# Reshaping a minibinder against an archaeal biotin carboxyl carrier protein

The starting design is a 76-residue minibinder: GKKYDKDTFVIDLREIKSDEELKKIVDDAIKDGYTTLVFDIYVKDDDDEIILEIAIATIMVLPYPNVKIKVRIFDR

Its target is the biotin carboxyl carrier protein of acetyl-CoA carboxylase from a Thorarchaeota archaeon: MLEDGSWVVNTLATDYSIKVLKRTGKAIILEINGEEREIEWERQRKVETLKKTAGTTRGGPRIAGGIYPPMPGKITEIRVSVGDMVKSGDTICILEAMKMFNELKADSSGSVKEVNVDVGTMVTTADLLVLIE

A model of the two together, with the target as the first chain:
């Protein structure tokens, strides 16, 4: 690993120079041998664990600091990224349901650890949208 | 890897034993007409390993500028 977070990666018998130009909770832009490439990325909150919890029907615990939709709908706007500091009551994202736009607000103050949704995603009440710690 | 939908092919990196194998899978999927590749990566929560794995996946698709790359990061 070089200074300033640069890497040289050897793969397929070739050296590639890697530099991270930009990183958000949704995308990373890499420069590889001088060429920029955008990669959409997301950290998966243990989806398997969430499904098991829902399948037990014990009212599986919601994660503390987690933001969940109050009803099924489509995410039309996301106002936070991983690493942002938020305060209780801050708008995290906008949910469209039945022609209404609902602001989903932070329940607590902290740092945004995960953003598990993109604009246009259809979500349900069981989906963890954003994690604040 | 497997077909996820009409345009999207999902590659689980736990099933891949070498960079050469990964390159072949990517090349074959693109030849089959897939326009989006999703790489499922299992790592410990280590930013350097995450960036390295994303970089390797991106290198495999580098010859195909019109192919969209998505990466899903799972906790190992």
């Amino acid at each position: 690993m070089l200074e300033d977070g640069s890497w040289v990666v050897n793969t397929l018998a070739t050296d590639y120079s890697i530099k991270v130009l930009k990183r958000t909770g949704k995308a990373i832009i890499l420069e590889i041998n001088g060429e920029e490439r955008e990669i959409e990325w997301e950290r998966q909150r243990k989806v398997e664990t969430l499904k098991k919890t829902a399948g037990t029907t014990r009212g599986g615990p919601r994660i503390a600091g987690g933001i969940y939709p109050p009803m099924p709908g489509k995410i039309t706007e996301i106002r936070v990224s991983v690493g942002d500091m938020v305060k209780s009551g801050d708008t995290i994202c906008i949910l469209e349901a039945m022609k209404m736009f609902n602001e989903l607000k932070a329940d607590s103050s902290g740092s945004v650890k995960e953003v598990n949704v993109d604009v246009g995603t259809m979500v349900t009440t069981a989906d963890l949208l954003v994690l604040i710690e | 890897g497997k077909k996820y939908d009409k345009d999207t092919f999902v590659i689980d990196l736990r099933e891949i034993k070498s960079d050469e194998e990964l390159k072949k899978i990517v090349d074959d999927a693109i030849k089959d007409g897939y326009t989006t590749l999703v790489f499922d990566i299992y790592v410990k929560d280590d930013d350097d390993e995450i960036i390295l794995e994303i970089a390797i996946a991106t290198i495999m698709v580098l010859p195909y500028p019109n192919v969209k790359i998505k990466v899903r990061i799972f906790d190992r």

The binder lays its second helix across a hydrophobic sheet that includes target Val9, Tyr16, Ile32 and Ile39. Its fourth strand pairs with the target's edge strand, from Glu40 to Gln44, and the loop between helix and strand hydrogen-bonds to target Arg37.

All structures and the effects of all substitutions are computed, not measured. Each mutant is built on the current lead and compared with it.

## The paired strands

Should p.Asp19Tyr/p.Val71Leu be made, recognition of the target is predicted to deteriorate sharply. Binder Asp19 hydrogen-bonds to target Thr11, and binder Val71 rests against target Ile39 and Trp41. Larger side chains may crowd either site, but the mutant cannot be placed reliably enough to tell.

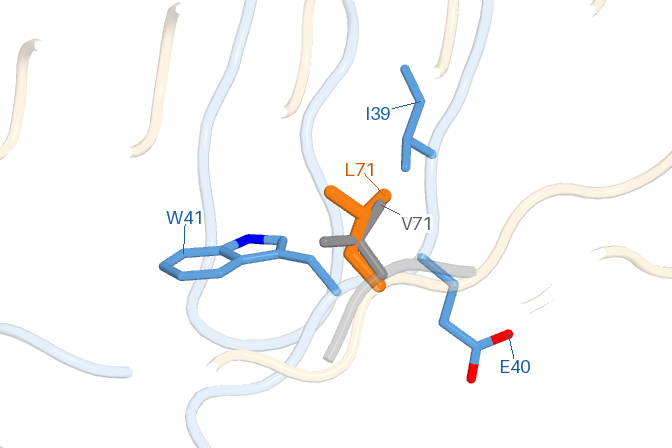
Binder p.Val71Leu, laid onto the earlier pose beside target Ile39, Glu40 and Trp41, with the old side chain gray, the new one orange and target residues blue. In every panel, a dashed line is a polar contact in that particular model; the text counts only contacts that most of the models share.

Swap in p.Ile50Met/p.Val71Ala and the binder ends up a stronger one in the prediction. Flexible Met50 reaches target Trp41, whereas isoleucine only grazed target Arg43. Ala71 gives up target Ile39 but keeps Trp41 and the strand pairing. The two may fit better around the indole, even though binder Asp45 loses its salt bridge to Arg43. This mutant becomes the current lead.

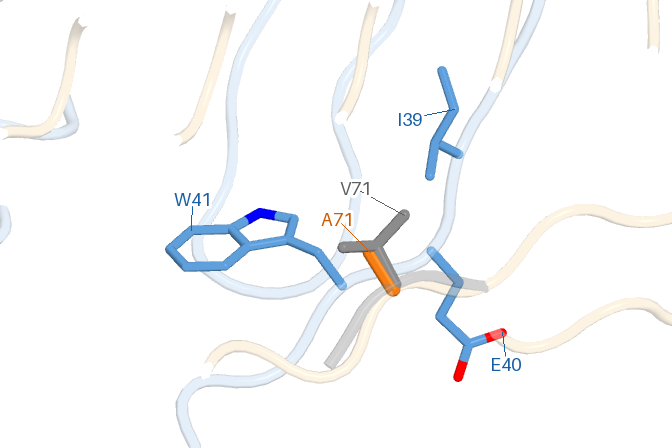
Binder p.Val71Ala near target Ile39, Glu40 and Trp41, with the old binder laid onto the new pose.

## The second helix and its flanking loops

p.Asp47Asn/p.Tyr64Glu on the target: probable impairment. Neutral Asn47 cannot keep the salt bridge to target Arg23. The pose shifts, and binder residues 61 and 64 lose their backbone hydrogen bonds to target Arg37. Either loss could matter.

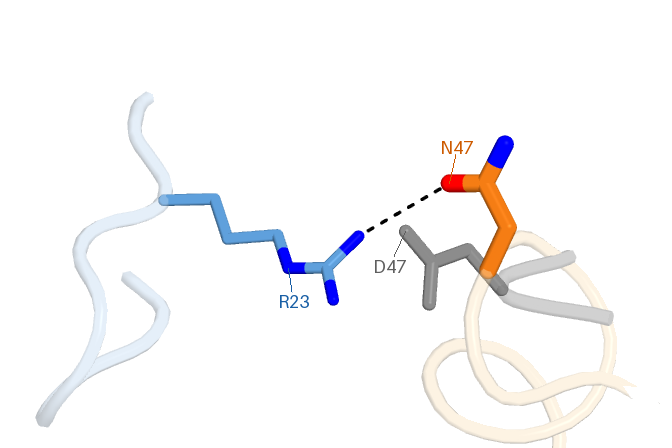
Binder p.Asp47Asn near target Arg23, with the old binder laid onto the new pose.

Should p.Val67Ala/p.Phe74Tyr be made, recognition is expected to continue essentially unaltered. Residue 67 binds target Arg37 through its backbone, which alanine does equally well, and Tyr74 lies against target Gln44 as phenylalanine did. The current lead stays.

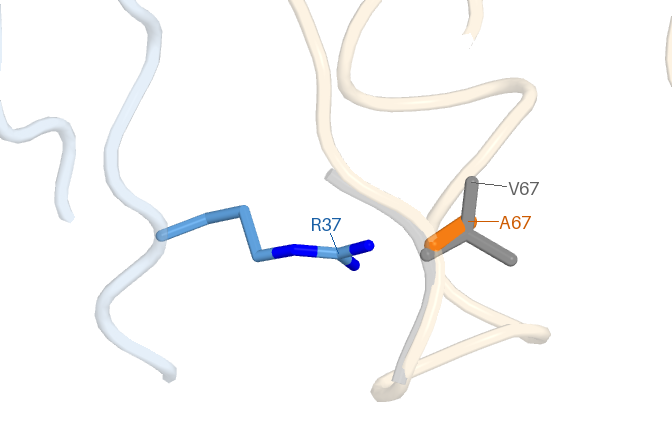
Binder p.Val67Ala beside target Arg37.

Swap in p.Asp19Trp/p.Asp47Glu/p.Ile59Met and the modelled binder ends up far weaker. No dependable pose shows why. In the current lead, these positions meet target Thr11, Arg23 and the hydrophobic sheet, respectively. Once again, a bulky aromatic at 19 is a suspect, though never tested alone.

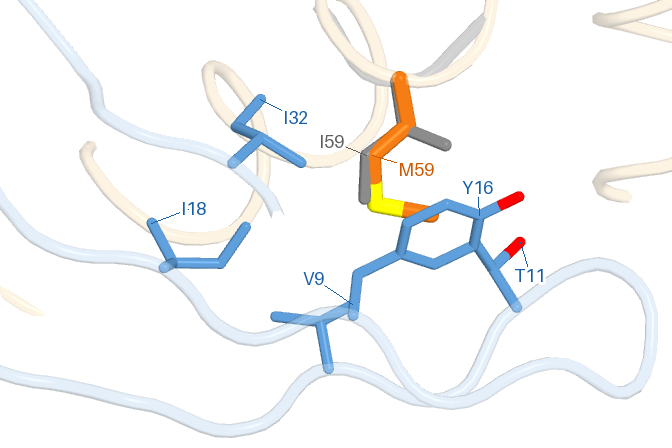
Binder p.Ile59Met, laid onto the earlier pose among target Val9, Thr11, Tyr16, Ile18 and Ile32.

p.Leu52Phe/p.Tyr64Asn on the target: probably a wash. Phe52 keeps target Val9 but leaves Trp7, while binder Ile56 gains target Thr11. Binder residues 61 and 64 again let go of target Arg37, so those bonds alone seem unlikely to explain the p.Asp47Asn/p.Tyr64Glu result. Neither substitution is kept.

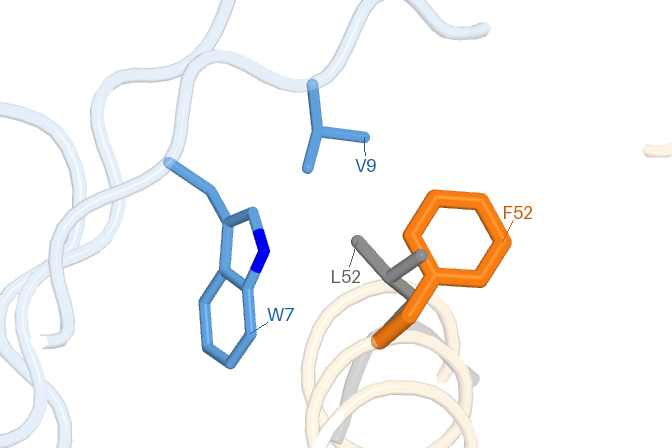
Binder p.Leu52Phe near target Trp7 and Val9.

Should p.Lys2Phe/p.Asp46Tyr/p.Leu52Tyr be made, predicted recognition improves greatly. Residue 2 has no lasting target contact before or after, and Tyr52 behaves much as Phe52 did. Tyr46 is therefore the likeliest contributor. In a shifted pose, this formerly unengaged position lies against target Arg43, hydrogen-bonds to it and also binds target Arg23 through its backbone. Tyrosine suits arginine, offering both a flat ring and a hydroxyl. All three substitutions enter the current lead.

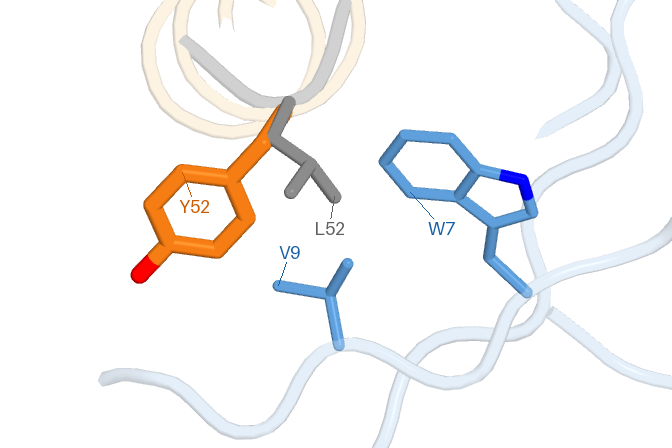
Binder p.Leu52Tyr near target Trp7 and Val9, with the old binder laid onto the new pose.

## The sheet and its margins

Swap in p.Pro65Asp/p.Ile69Val/p.Lys70Asn and the binder ends up weaker, as computed. Asp65 loses proline's faint contact with target Arg37. Shorter Val69 keeps target Ile39 but loses Arg37 and the backbone pairing with Glu40, which Asn70 scarcely reaches. The pose shifts, suggesting a loosened strand edge.

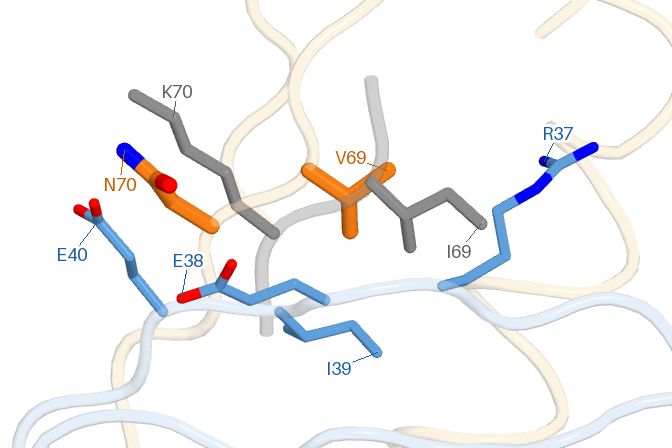
Binder p.Ile69Val/p.Lys70Asn along target Arg37, Glu38, Ile39 and Glu40.

p.Leu13Phe/p.Asp48Tyr/p.Ile51Met on the target: probable improvement. Phe13 reaches target Arg58, where leucine had no partner. Asp48 only brushed target Trp7, but Tyr48 settles among target Met1, Leu2, Met71, Met98 and Met100 and hydrogen-bonds to the Met1 backbone. Met51 trades target Trp7 for Arg23, retaining Val20 and Ile28. Binder Ile16, Tyr42 and Glu49 also gain hydrogen bonds to the target loop bearing Thr57 and Gly59. The broader interface plausibly explains the gain, and this mutant becomes the current lead.

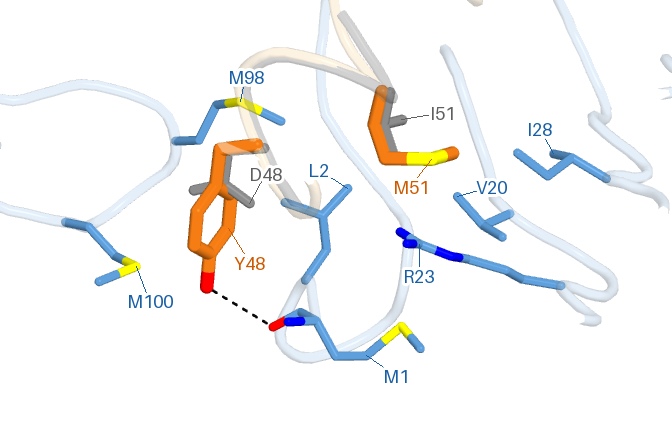
Binder p.Asp48Tyr/p.Ile51Met among target Met1, Leu2, Val20, Arg23, Ile28, Met98 and Met100, with the old binder laid onto the new pose.

Should p.Glu20Asp/p.Glu49Asp be made, recognition is expected to deteriorate. Both substitutions preserve charge but shorten the side chain. Asp20 hardly reaches target Leu12, and Asp49 loses target Thr57 and Pro70. The pose moves and other bonds to the Thr57 loop disappear, so reach appears to matter.

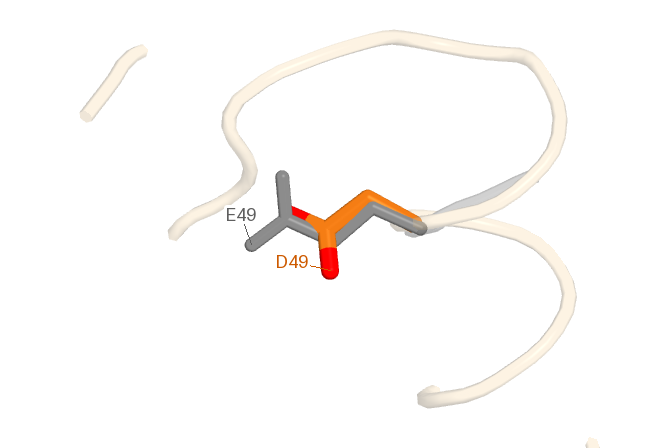
Binder p.Glu49Asp, with the old binder laid onto the new pose and no target residue close enough to draw.

Swap in p.Met51Ala/p.Ile69Val and the predicted result is a weaker binder. Alanine is too small to cover target Val20, Arg23 and Ile28 as methionine does. Val69 again loses target Arg37 and its pairing with Glu40. Both sites probably need the bulk.

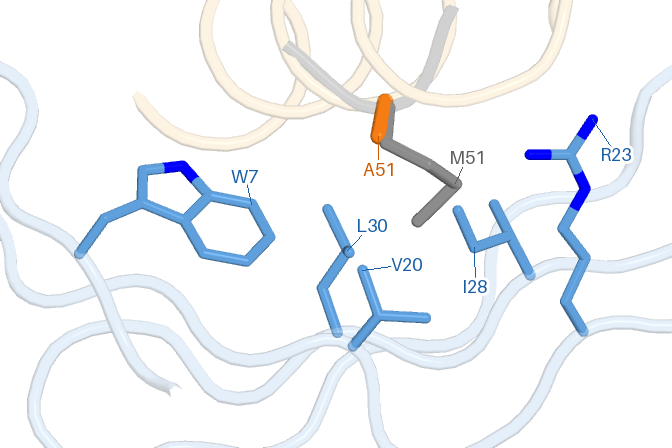
Binder p.Met51Ala near target Trp7, Val20, Arg23, Ile28 and Leu30.

## The Tyr16 patch and the Thr57 loop

p.Ile59Leu/p.Leu62Gln on the target: probable impairment. Leu59, branched differently from isoleucine, loses target Val9. Polar Gln62 keeps target Ile32 but loses Tyr16. This patch seems sensitive to shape, polarity or both.

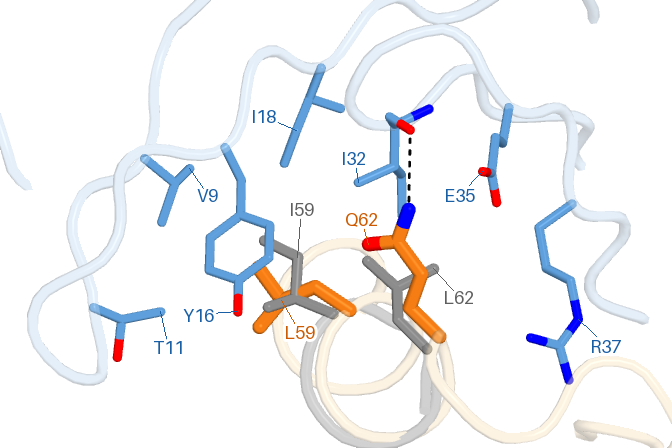
Binder p.Ile59Leu/p.Leu62Gln over target Val9, Thr11, Tyr16, Ile18, Ile32 and Arg37.

Should p.Leu62Asn/p.Ile73Thr/p.Arg76Asn be made, modelled recognition deteriorates. Asn62 largely withdraws from target Tyr16 and Ile32, and Asn76 loses arginine's hold on target Thr56 and Thr57. Thr73, β-branched like isoleucine, preserves the strand pairing and the contact with target Trp41, making the other two substitutions likelier causes.

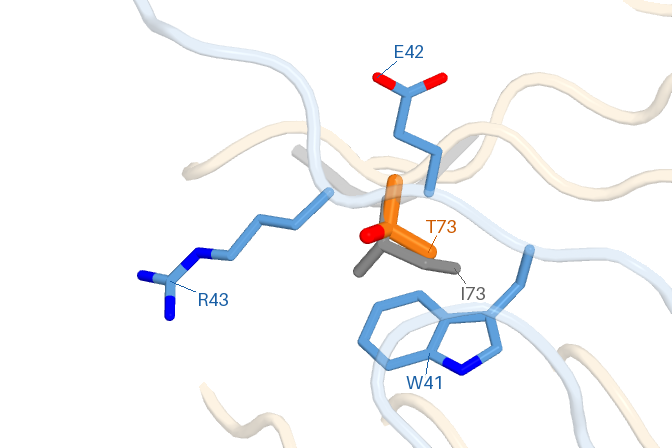
Binder p.Ile73Thr beside target Trp41, Glu42 and Arg43.

Swap in p.Arg14Glu/p.Tyr46Phe/p.Lys70Pro and the binder is expected to end up weaker. Glu14 gains a hydrogen bond to target Thr56, which arginine only skimmed. However, Phe46 lacks the hydroxyl that bonds to target Arg43, and Pro70, a poor fit for a strand, nearly loses target Glu40. These losses apparently outweigh the gain.

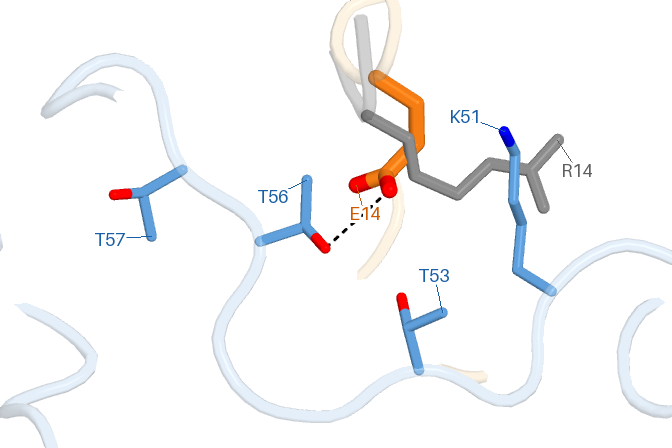
Binder p.Arg14Glu near target Lys51, Thr53, Thr56 and Thr57.

p.Met50Lys/p.Glu53Thr/p.Ile59Lys on the target: probable severe impairment. Lys50 abandons target Trp41, and Thr53 loses the salt bridge to target Arg58. In a shifted pose, Lys59 leaves target Val9, Thr11 and Ile32 for Met98 and Met100. Placing charges at hydrophobic sites is a likely cost.

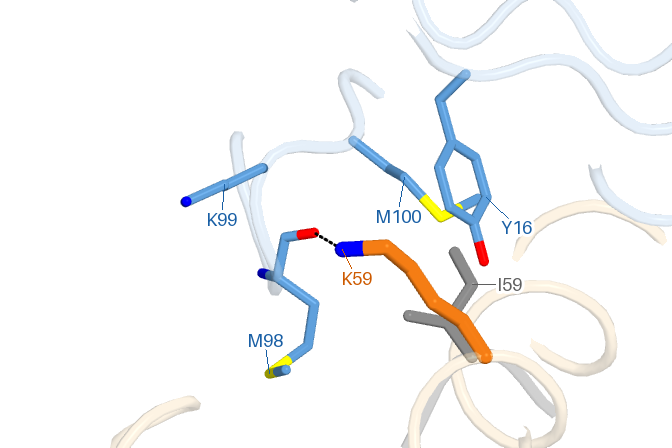
Binder p.Ile59Lys near target Tyr16, Met98, Lys99 and Met100, with the old binder laid onto the new pose.

Should p.Tyr42Leu/p.Ile69Ser/p.Ile73Gln be made, predicted recognition deteriorates sharply. Leu42 loses the backbone hydrogen bond to target Thr57. Ser69 keeps the strand pairing but leaves target Arg37, while Gln73 loses target Trp41 and its pairing with Gln44. Binder Tyr46 also sheds its hydrogen bonds, so the damage seems widespread.

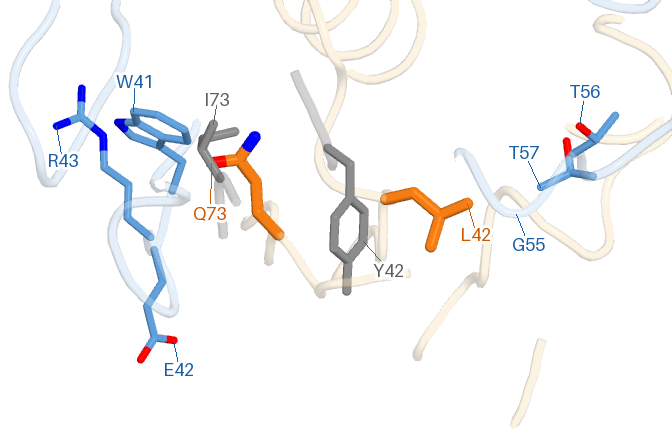
Binder p.Tyr42Leu/p.Ile73Gln near target Trp41, Glu42, Arg43, Gly55, Thr56 and Thr57.

## What the target asks of a binder

The best design carries p.Lys2Phe/p.Leu13Phe/p.Asp46Tyr/p.Asp48Tyr/p.Ile50Met/p.Ile51Met/p.Leu52Tyr/p.Val71Ala. Its interface is confidently modelled, and it is predicted to bind far better than the starting design.

Its sequence is: GFKYDKDTFVIDFREIKSDEELKKIVDDAIKDGYTTLVFDIYVKDYDYEMMYEIAIATIMVLPYPNVKIKARIFDR

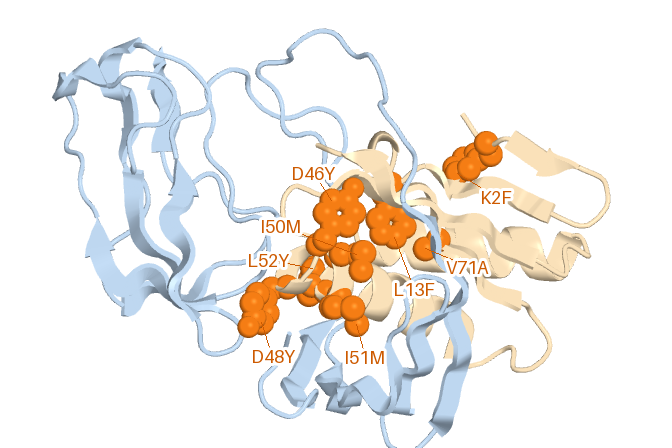
The final complex, with the target pale blue, the binder pale orange and side chains that differ from the start as orange spheres.

Because the substitutions come in groups, individual preferences remain inferences. The predictions favor a hydrophobic helix face, with binder Ile59 and Leu62 on the target's Tyr16 patch, Met51 over target Val20 and Ile28, and Met50 against target Trp41. They also favor an intact paired strand, with isoleucine at binder positions 69 and 73 and a small residue at 71.

At the margins, they favor binder Tyr46 against target Arg43, Tyr48 among the target's methionines and Phe13 against target Arg58. Binder Asp19, Asp47, Glu49 and Glu53 supply acidic partners for target Thr11, Arg23, Thr57 and Arg58, respectively. Binder positions 67 and 74 appear to tolerate modest change.

The predictions disfavor aromatics at binder position 19, polar or charged residues at the hydrophobic sites, proline in the paired strand, and side chains too short to reach their partners.